Designing a nanobody against CB1 cannabinoid receptor-interacting protein 1

The surface that this nanobody covers on CB1 cannabinoid receptor-interacting protein 1 consists mainly of beta strands, bordered by loops. It mixes hydrophobic and charged side chains, and a strand near the C-terminus offers backbone groups for hydrogen bonding.

Target sequence: MGDIPGLVKISVSLKIQPNDGAVYFKVDGQRFGQNRTIKLLTGAKYKIEVSLRPGTVQATTMGIGGVNVPLEETSRDAQVASYTGIYDTEGVPHTKSGERQPIQVNMEFNDIGVFETVWQVKFYNYHKRDHCQWGNSFGSIEYECKPNETRSLMWINKETFH

Starting nanobody: QVQLVESGGGLVQPGGSLRLSCAASGSVDFVLYQGWYRQAPGKQRELVAHISADGNTKYADSVKGRFTISRDNAKNTVYLQMNSLKPEDTAVYYCNERGRNTDRTGGNTFEIIESWGQGTQVTVSS

Modelled complex:
Amino acid sequence: MGDIPGLVKISVSLKIQPNDGAVYFKVDGQRFGQNRTIKLLTGAKYKIEVSLRPGTVQATTMGIGGVNVPLEETSRDAQVASYTGIYDTEGVPHTKSGERQPIQVNMEFNDIGVFETVWQVKFYNYHKRDHCQWGNSFGSIEYECKPNETRSLMWINKETFH
Amino acid sequence: QVQLVESGGGLVQPGGSLRLSCAASGSVDFVLYQGWYRQAPGKQRELVAHISADGNTKYADSVKGRFTISRDNAKNTVYLQMNSLKPEDTAVYYCNERGRNTDRTGGNTFEIIESWGQGTQVTVSS
Repeated sequence: MGDIPGLVKISVSLKIQPNDGAVYFKVDGQRFGQNRTIKLLTGAKYKIEVSLRPGTVQATTMGIGGVNVPLEETSRDAQVASYTGIYDTEGVPHTKSGERQPIQVNMEFNDIGVFETVWQVKFYNYHKRDHCQWGNSFGSIEYECKPNETRSLMWINKETFH
Repeated sequence: QVQLVESGGGLVQPGGSLRLSCAASGSVDFVLYQGWYRQAPGKQRELVAHISADGNTKYADSVKGRFTISRDNAKNTVYLQMNSLKPEDTAVYYCNERGRNTDRTGGNTFEIIESWGQGTQVTVSS
């Protein structure tokens, strides 16, 4: 009941709706180093899937760029808990040409702290949706985390794109 | 690698003010968060304030309205303005930076680096 896992793995995937389309990133090493820029459309819906390991970890909601993404549990066993949500980018302004923007990503958990990180993204106008299909696709981003001693935050060790 | 050096701590009377500075040297590929933690004797280290790469700030409830975090990216320096100081603010204050480094082989894994300063003592006493 009060046990804190020593290690939490969080996997996040995004699929553009309605057809579960892939999401892409790009690398622009001259201006933005080797940081990966996730390419997103404004005015779109993204299915978010979250897997948490161990399965005793419970999430309730996720925030992406200030947009609330309520999570609904889809399955759970001792090893993994899975959740789904919808990230709606309606009303999100597109990113100015030549720019990238950081967005805060957070996830709240019952009694083990808050997951917080930053994604580098570029939001494209819907009329430019072909530009979002250029680059490297990815299935998920996995985070290896450790809850802190006070259960207020999680320390992230690694971020891996799959 | 990132090195963090705090300054600005000291002894101050209740109601007084101090400004902490944290100068960073070195680099990471991408800075995610910068902030301040504190640890009082017999207590665990706690978040005081942090500022994320997108500019959002977060404060501990005990310091809201009294403390302000800010940064100067040109100087690679983060500040904590502490006003209306109270004896319970007595602690060692630590600067912290969370960064992301690319795998140098070009792989899919990014190292997340937590860097800490050595700490600066703040003592609030009459």

All structures and effects described here come from computation, and none has been measured.

At the start, the binder's CDR3 loop runs alongside that strand, with Asn108, Phe110 and Ile112 making backbone hydrogen bonds to target Phe161, Glu159 and Asn157, respectively. CDR1 lies over target Val118, CDR2 reaches target Gln104, and the framework meets target Trp155. Each variant is made from the best design so far and compared with it.

N108Y/F110Y is predicted to be damaging. The original Asn108 hydrogen bonds to target Arg36, and Phe110 rests against target Arg36 and Phe161. The variant cannot be placed reliably on the target, so its contacts offer no explanation, and the starting design stays.

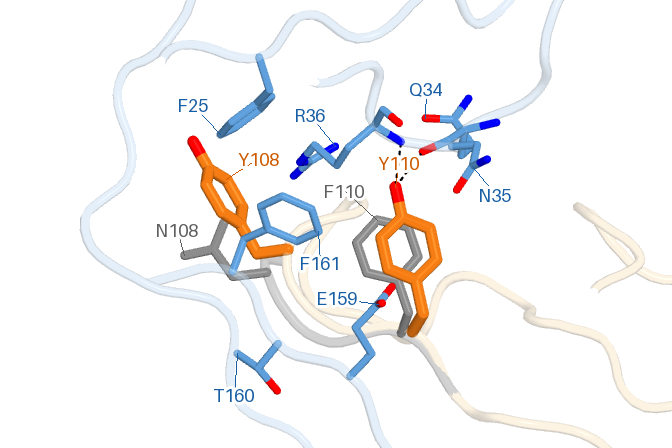
F110Y and N108Y near target Phe25, Arg36 and Phe161, with old side chains gray, new ones orange and target residues blue. Throughout, dashed lines are the polar contacts of just the one model drawn; some don't hold up in repeat predictions, and the text doesn't count them.

Y33F/F110Y is predicted to be advantageous. Binder Phe33 stays against target Glu116, Thr117 and Val118 and adds Gln104. Binder Tyr110 keeps the old ring contacts and gains hydrogen bonds to the backbone of target Gln34 and Arg36. A hydroxyl thus seems dispensable at one site and useful at the other, though their contributions cannot be separated. Both mutations are carried forward.

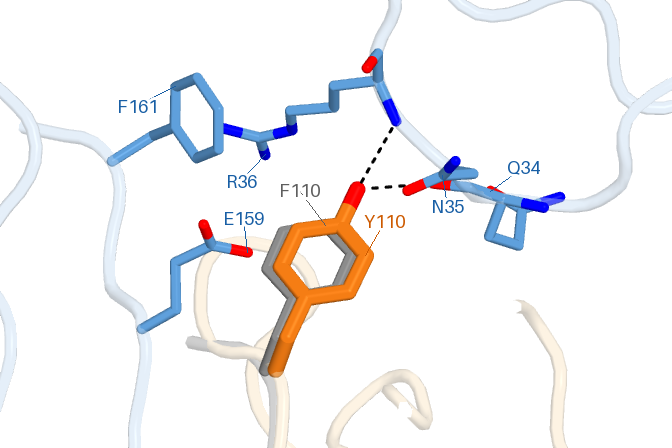
F110Y beside target Gln34, Asn35, Arg36, Glu159 and Phe161.

For T105S/N108Y/I112G, the predicted effect is strongly damaging. Binder position 105 has no lasting contact either way, and Tyr108 gains packing with target Phe25 and Phe161. Gly112 keeps the backbone bond but loses the isoleucine's packing against target Ile156 and Asn157, while Tyr110 loses packing with target Gln34 and Asn35. In this combination, the losses may outweigh the gain.

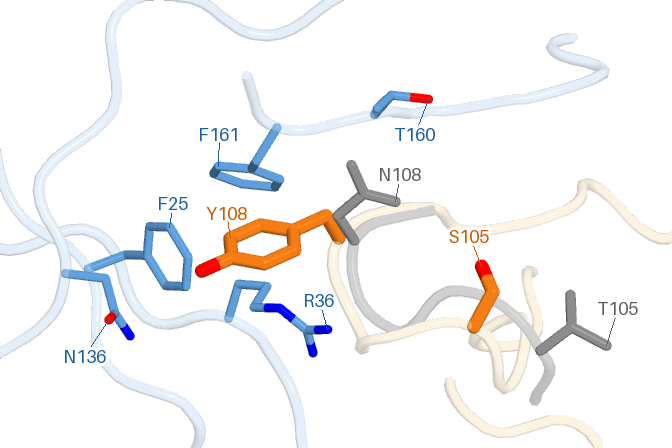
N108Y and T105S with target Phe25, Arg36, Asn136 and Phe161.

R98N/T102S/I112G is predicted to be advantageous and becomes the best design so far. Binder Arg98 only grazes the target at this stage, whereas the shorter Asn98 lies against target Trp155 and hydrogen bonds to the backbone of Ile156. Ser102 gives up a contact with target Gln34. The nanobody shifts, moving its Phe33 from target Thr117 and Val118 to Leu153 and Trp155. Since I112G also appears in the preceding variant, its effect may depend on its partners, or they may simply outweigh its cost.

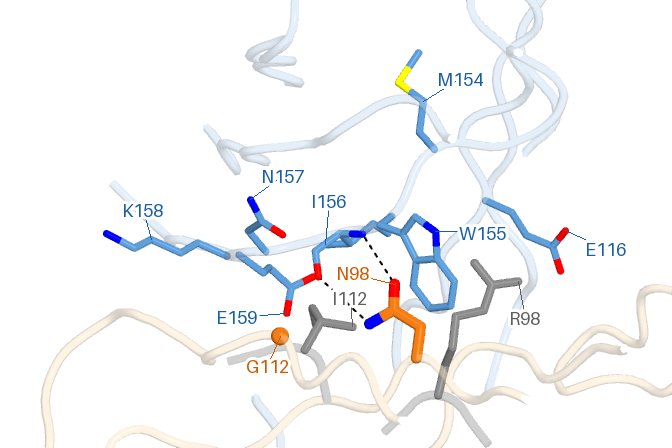
I112G and R98N along the target strand from Met154 to Glu159.

F30W/F33Y/N96Y/Y110E is predicted to be severely damaging, and no dependable arrangement of the complex emerges. Larger side chains replace those touching target Val118, Leu153 and Trp155, and a carboxylate replaces the ring beside target Glu159. Crowding and charge repulsion are possible causes, but neither can be confirmed.

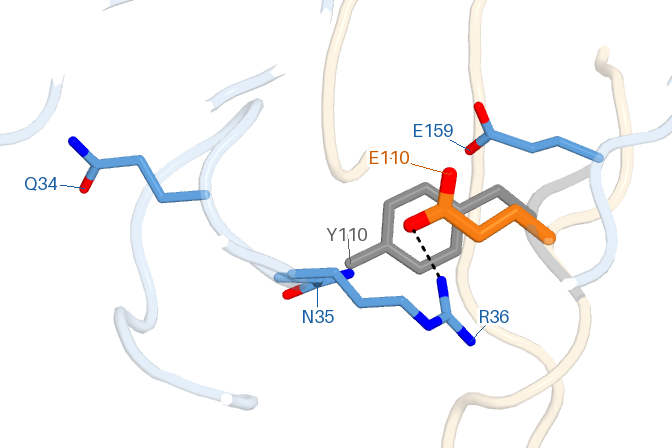
Y110E with target Gln34, Asn35, Arg36 and Glu159.

L32I/R100Y/T105S is predicted to be damaging. Binder Arg100 forms a salt bridge with target Glu159 and hydrogen bonds to Asn35 and the Val118 backbone. Tyrosine trades these for a hydrogen bond to target Thr117 and packing against Ile156 and Glu159. Binder Ile32 exchanges target Val118 for Thr117, and Ser105 stays free. With contacts both lost and gained, no single cause stands out.

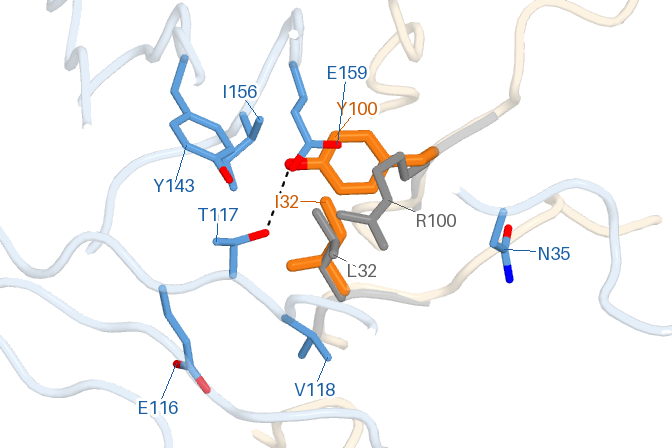
R100Y and L32I among target Asn35, Thr117, Val118, Ile156 and Glu159.

L32I/R100Y/N108Y/E114G is predicted to be advantageous, and all four mutations are kept. Binder Ile32 and Tyr100 make the contacts just described. Tyr108 adds aromatic packing with target Phe25 and Phe161 while preserving its backbone bond. Gly114 loses the glutamate's salt bridge to target Lys146 and most of its contact with Trp155.

Comparison with the preceding variant points to N108Y, E114G or both, although T105S is also absent here. Note that tyrosines at 108 and 110, unfavorable together in the starting design, now coexist in an improved one. The value of a mutation appears to depend on its background.

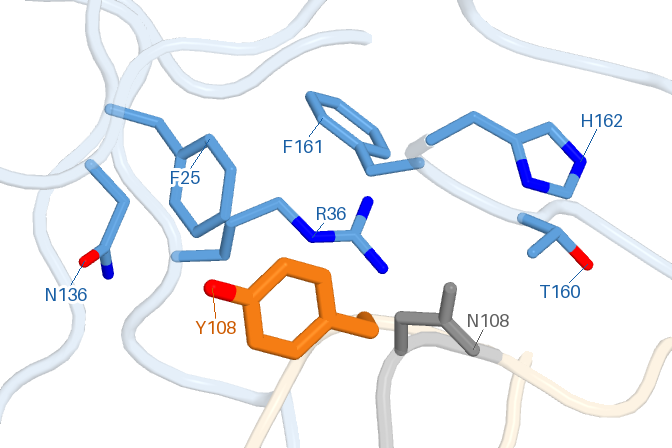
N108Y beside target Phe25, Arg36 and Phe161.

The prediction for N56Y/G107L/Y108M/G112P is strongly damaging. There is no trustworthy placement to inspect, but the earlier contacts suggest a hazard. Binder Gly112 pairs with the backbone of target Asn157, and proline has no amide hydrogen to donate. The variant also removes the ring at 108 and adds bulk at Gly107, whose backbone bonds to target Arg36.

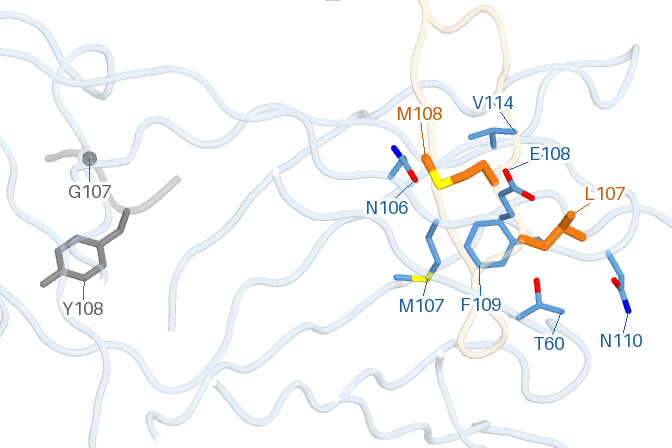
Y108M and G107L, with the variant laid onto the earlier design's pose, near target Thr60, Asn106, Glu108 and Phe109.

S52L/N96I/Y100K/S102Y is predicted to be damaging. Binder Leu52 still touches target Gln104 and Glu116 but cannot hydrogen bond to them as serine does. Lys100 restores a salt bridge to target Glu159 at the expense of the tyrosine's packing, Ile96 remains on target Trp155, and Tyr102 reaches target Gln34. Covering polar groups with leucine may be costly, but the whole nanobody moves, which obscures the cause.

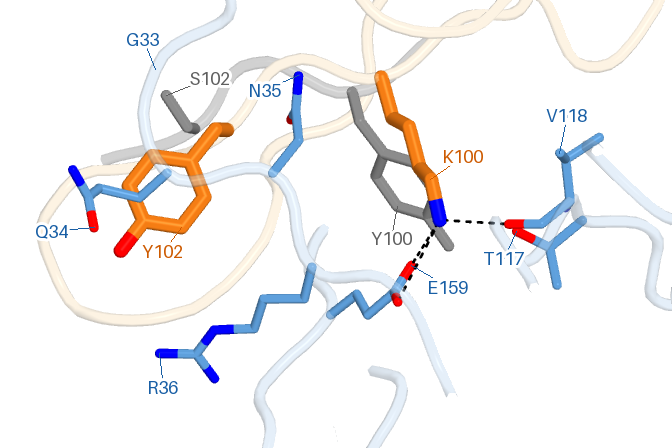
Y100K and S102Y with target Gln34, Thr117, Val118 and Glu159.

D54G/R104Y is predicted to be highly damaging. Binder Asp54 has only marginal contacts to lose, and Tyr104 meets target Gln30 and Asn35 where arginine has no stable partner. These local changes do not explain the result. Elsewhere, binder Phe33 and Ser52 lose their contacts with target Glu116, which may matter more.

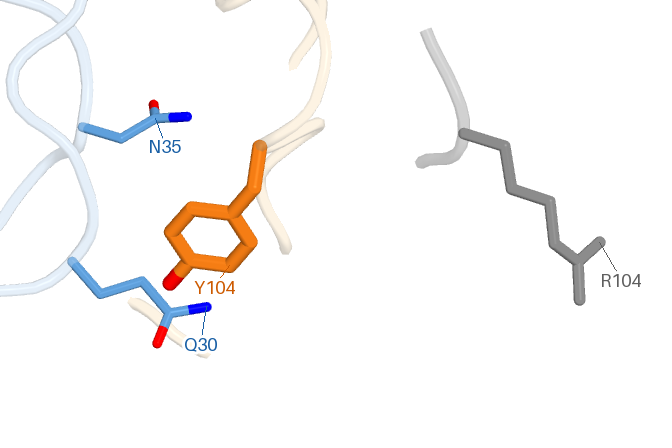
R104Y near target Gln30 and Asn35, with the old binder laid onto the new pose.

With F30E/G114A, the predicted effect is again strongly damaging. Binder Phe30 lies against the target loop at Gly33 and Gln34, whereas glutamate turns to Val118 and hydrogen bonds to Gln120. Ala114 sits more closely on target Trp155. These gains may fail to repay the loss of the ring, and the contacts of binder Phe33 and Ser52 with target Glu116 disappear here too.

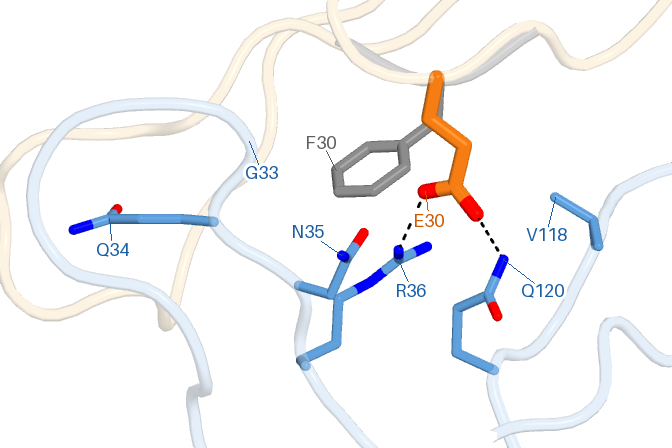
F30E with target Gly33, Gln34, Val118 and Gln120.

F30H/E97I/R104V/G107H is predicted to be severely damaging. Binder Glu97 and Arg104 contribute little direct contact, so suspicion falls on the more polar ring at 30, beside the target loop, and the added bulk at 107, beside target Arg36. The modelled complex is too uncertain to test either idea.

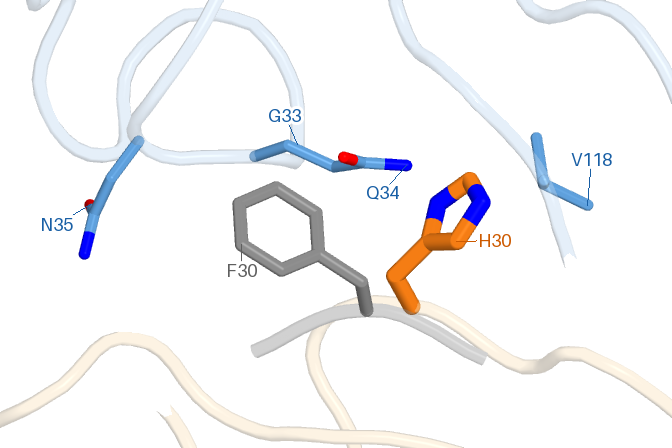
F30H with target Gly33, Gln34, Asn35 and Val118.

Y110H/E111D is predicted to be damaging. Binder His110 keeps the backbone pairing and adds hydrogen bonds to target Asn35, Arg36 and Glu159, while position 111 stays peripheral. The tyrosine's packing against target Glu159 is lost, as is that of binder Phe30 against target Gln34. Extra hydrogen bonds need not help, perhaps because polar groups must shed water to form them.

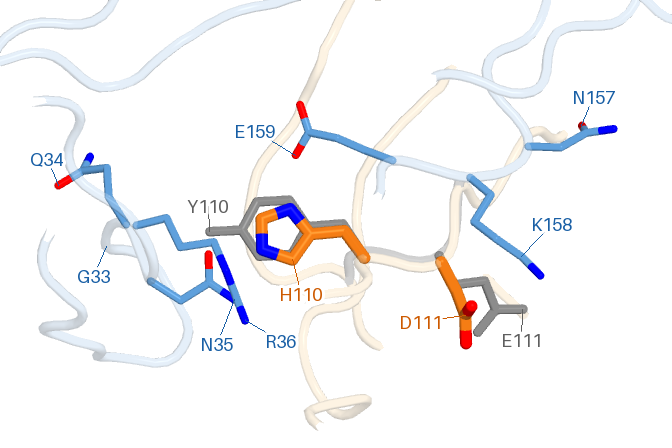
Y110H and E111D near target Asn35, Arg36, Asn157, Lys158 and Glu159.

V31L/S102Y/G114S is predicted to be highly damaging. Binder Tyr102 gains contacts with target Gly33, Gln34 and Asn35, while positions 31 and 114 make little contact before or after. Elsewhere, binder Ile32 leaves target Ile156, Tyr37 leaves target Leu153, and Ser52 loses its bond to target Gln104. A gain at the rim may come at the expense of the central fit.

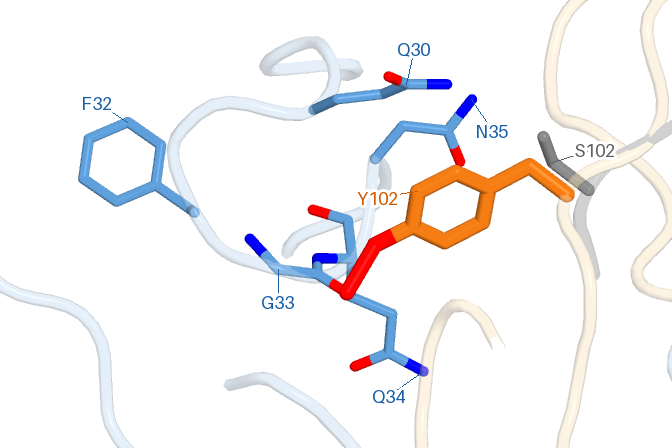
S102Y beside target Gln30, Phe32, Gly33, Gln34 and Asn35.

F33L/D103S/G114D is predicted to be strongly damaging, with no reliable position found for the nanobody. Binder Phe33 spans target Glu116 and Trp155, and leucine may be a poor substitute for its flat ring. Asp103 has no persistent contact, and G114D introduces a charge near target Trp155. The responsible mutation cannot be identified.

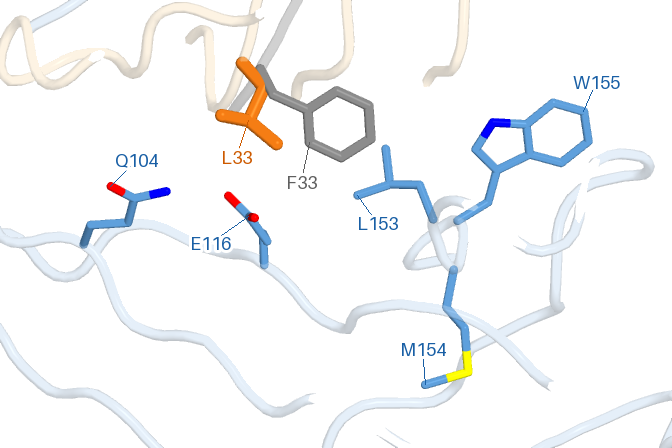
F33L with target Gln104, Glu116, Leu153 and Trp155.

The best design overall carries L32I/Y33F/R98N/R100Y/T102S/N108Y/F110Y/I112G/E114G. Together these mutations are predicted to be strongly advantageous relative to the start, and the interface is modelled with confidence.

Final nanobody: QVQLVESGGGLVQPGGSLRLSCAASGSVDFVIFQGWYRQAPGKQRELVAHISADGNTKYADSVKGRFTISRDNAKNTVYLQMNSLKPEDTAVYYCNENGYNSDRTGGYTYEGIGSWGQGTQVTVSS

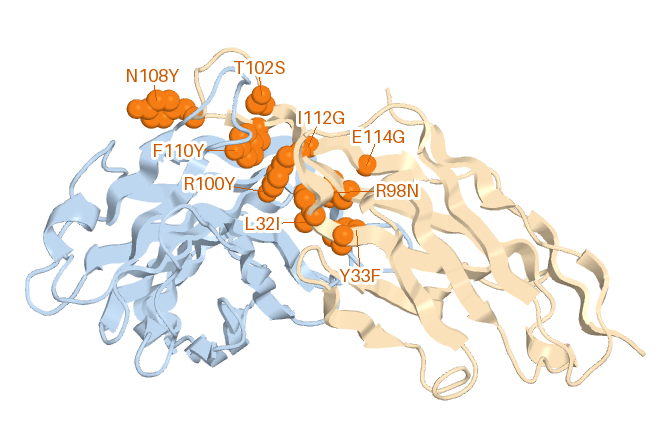
The whole final complex, with the target pale blue, the binder pale orange and side chains that differ from the start as orange spheres.

The predictions favor a binder whose CDR3 backbone pairs with target Phe161, Glu159 and Asn157 through positions 108, 110 and 112. Tyrosines add packing around this pairing: Tyr108 against target Phe25 and Phe161, Tyr110 against Arg36 and Glu159, and Tyr100 against Ile156 and Glu159. Target Trp155 is covered by the binder's aromatic Phe33 and Trp116 and its compact Asn96 and Asn98. The favored design also has a hydrophobic ring at 30, an aliphatic side chain at 32, a small hydrogen-bonding residue at 52 for target Gln104 and Glu116, and glycines at 107, 112 and 114.

The predictions disfavor variants that put polar or charged replacements for the rings at binder positions 30 and 110, leucine at 33 or 52, bulk at 107 or proline at 112, as well as those that gain rim contacts while loosening central ones. Because every variant changes several residues, these preferences apply to combinations, and each is best retested in a new background.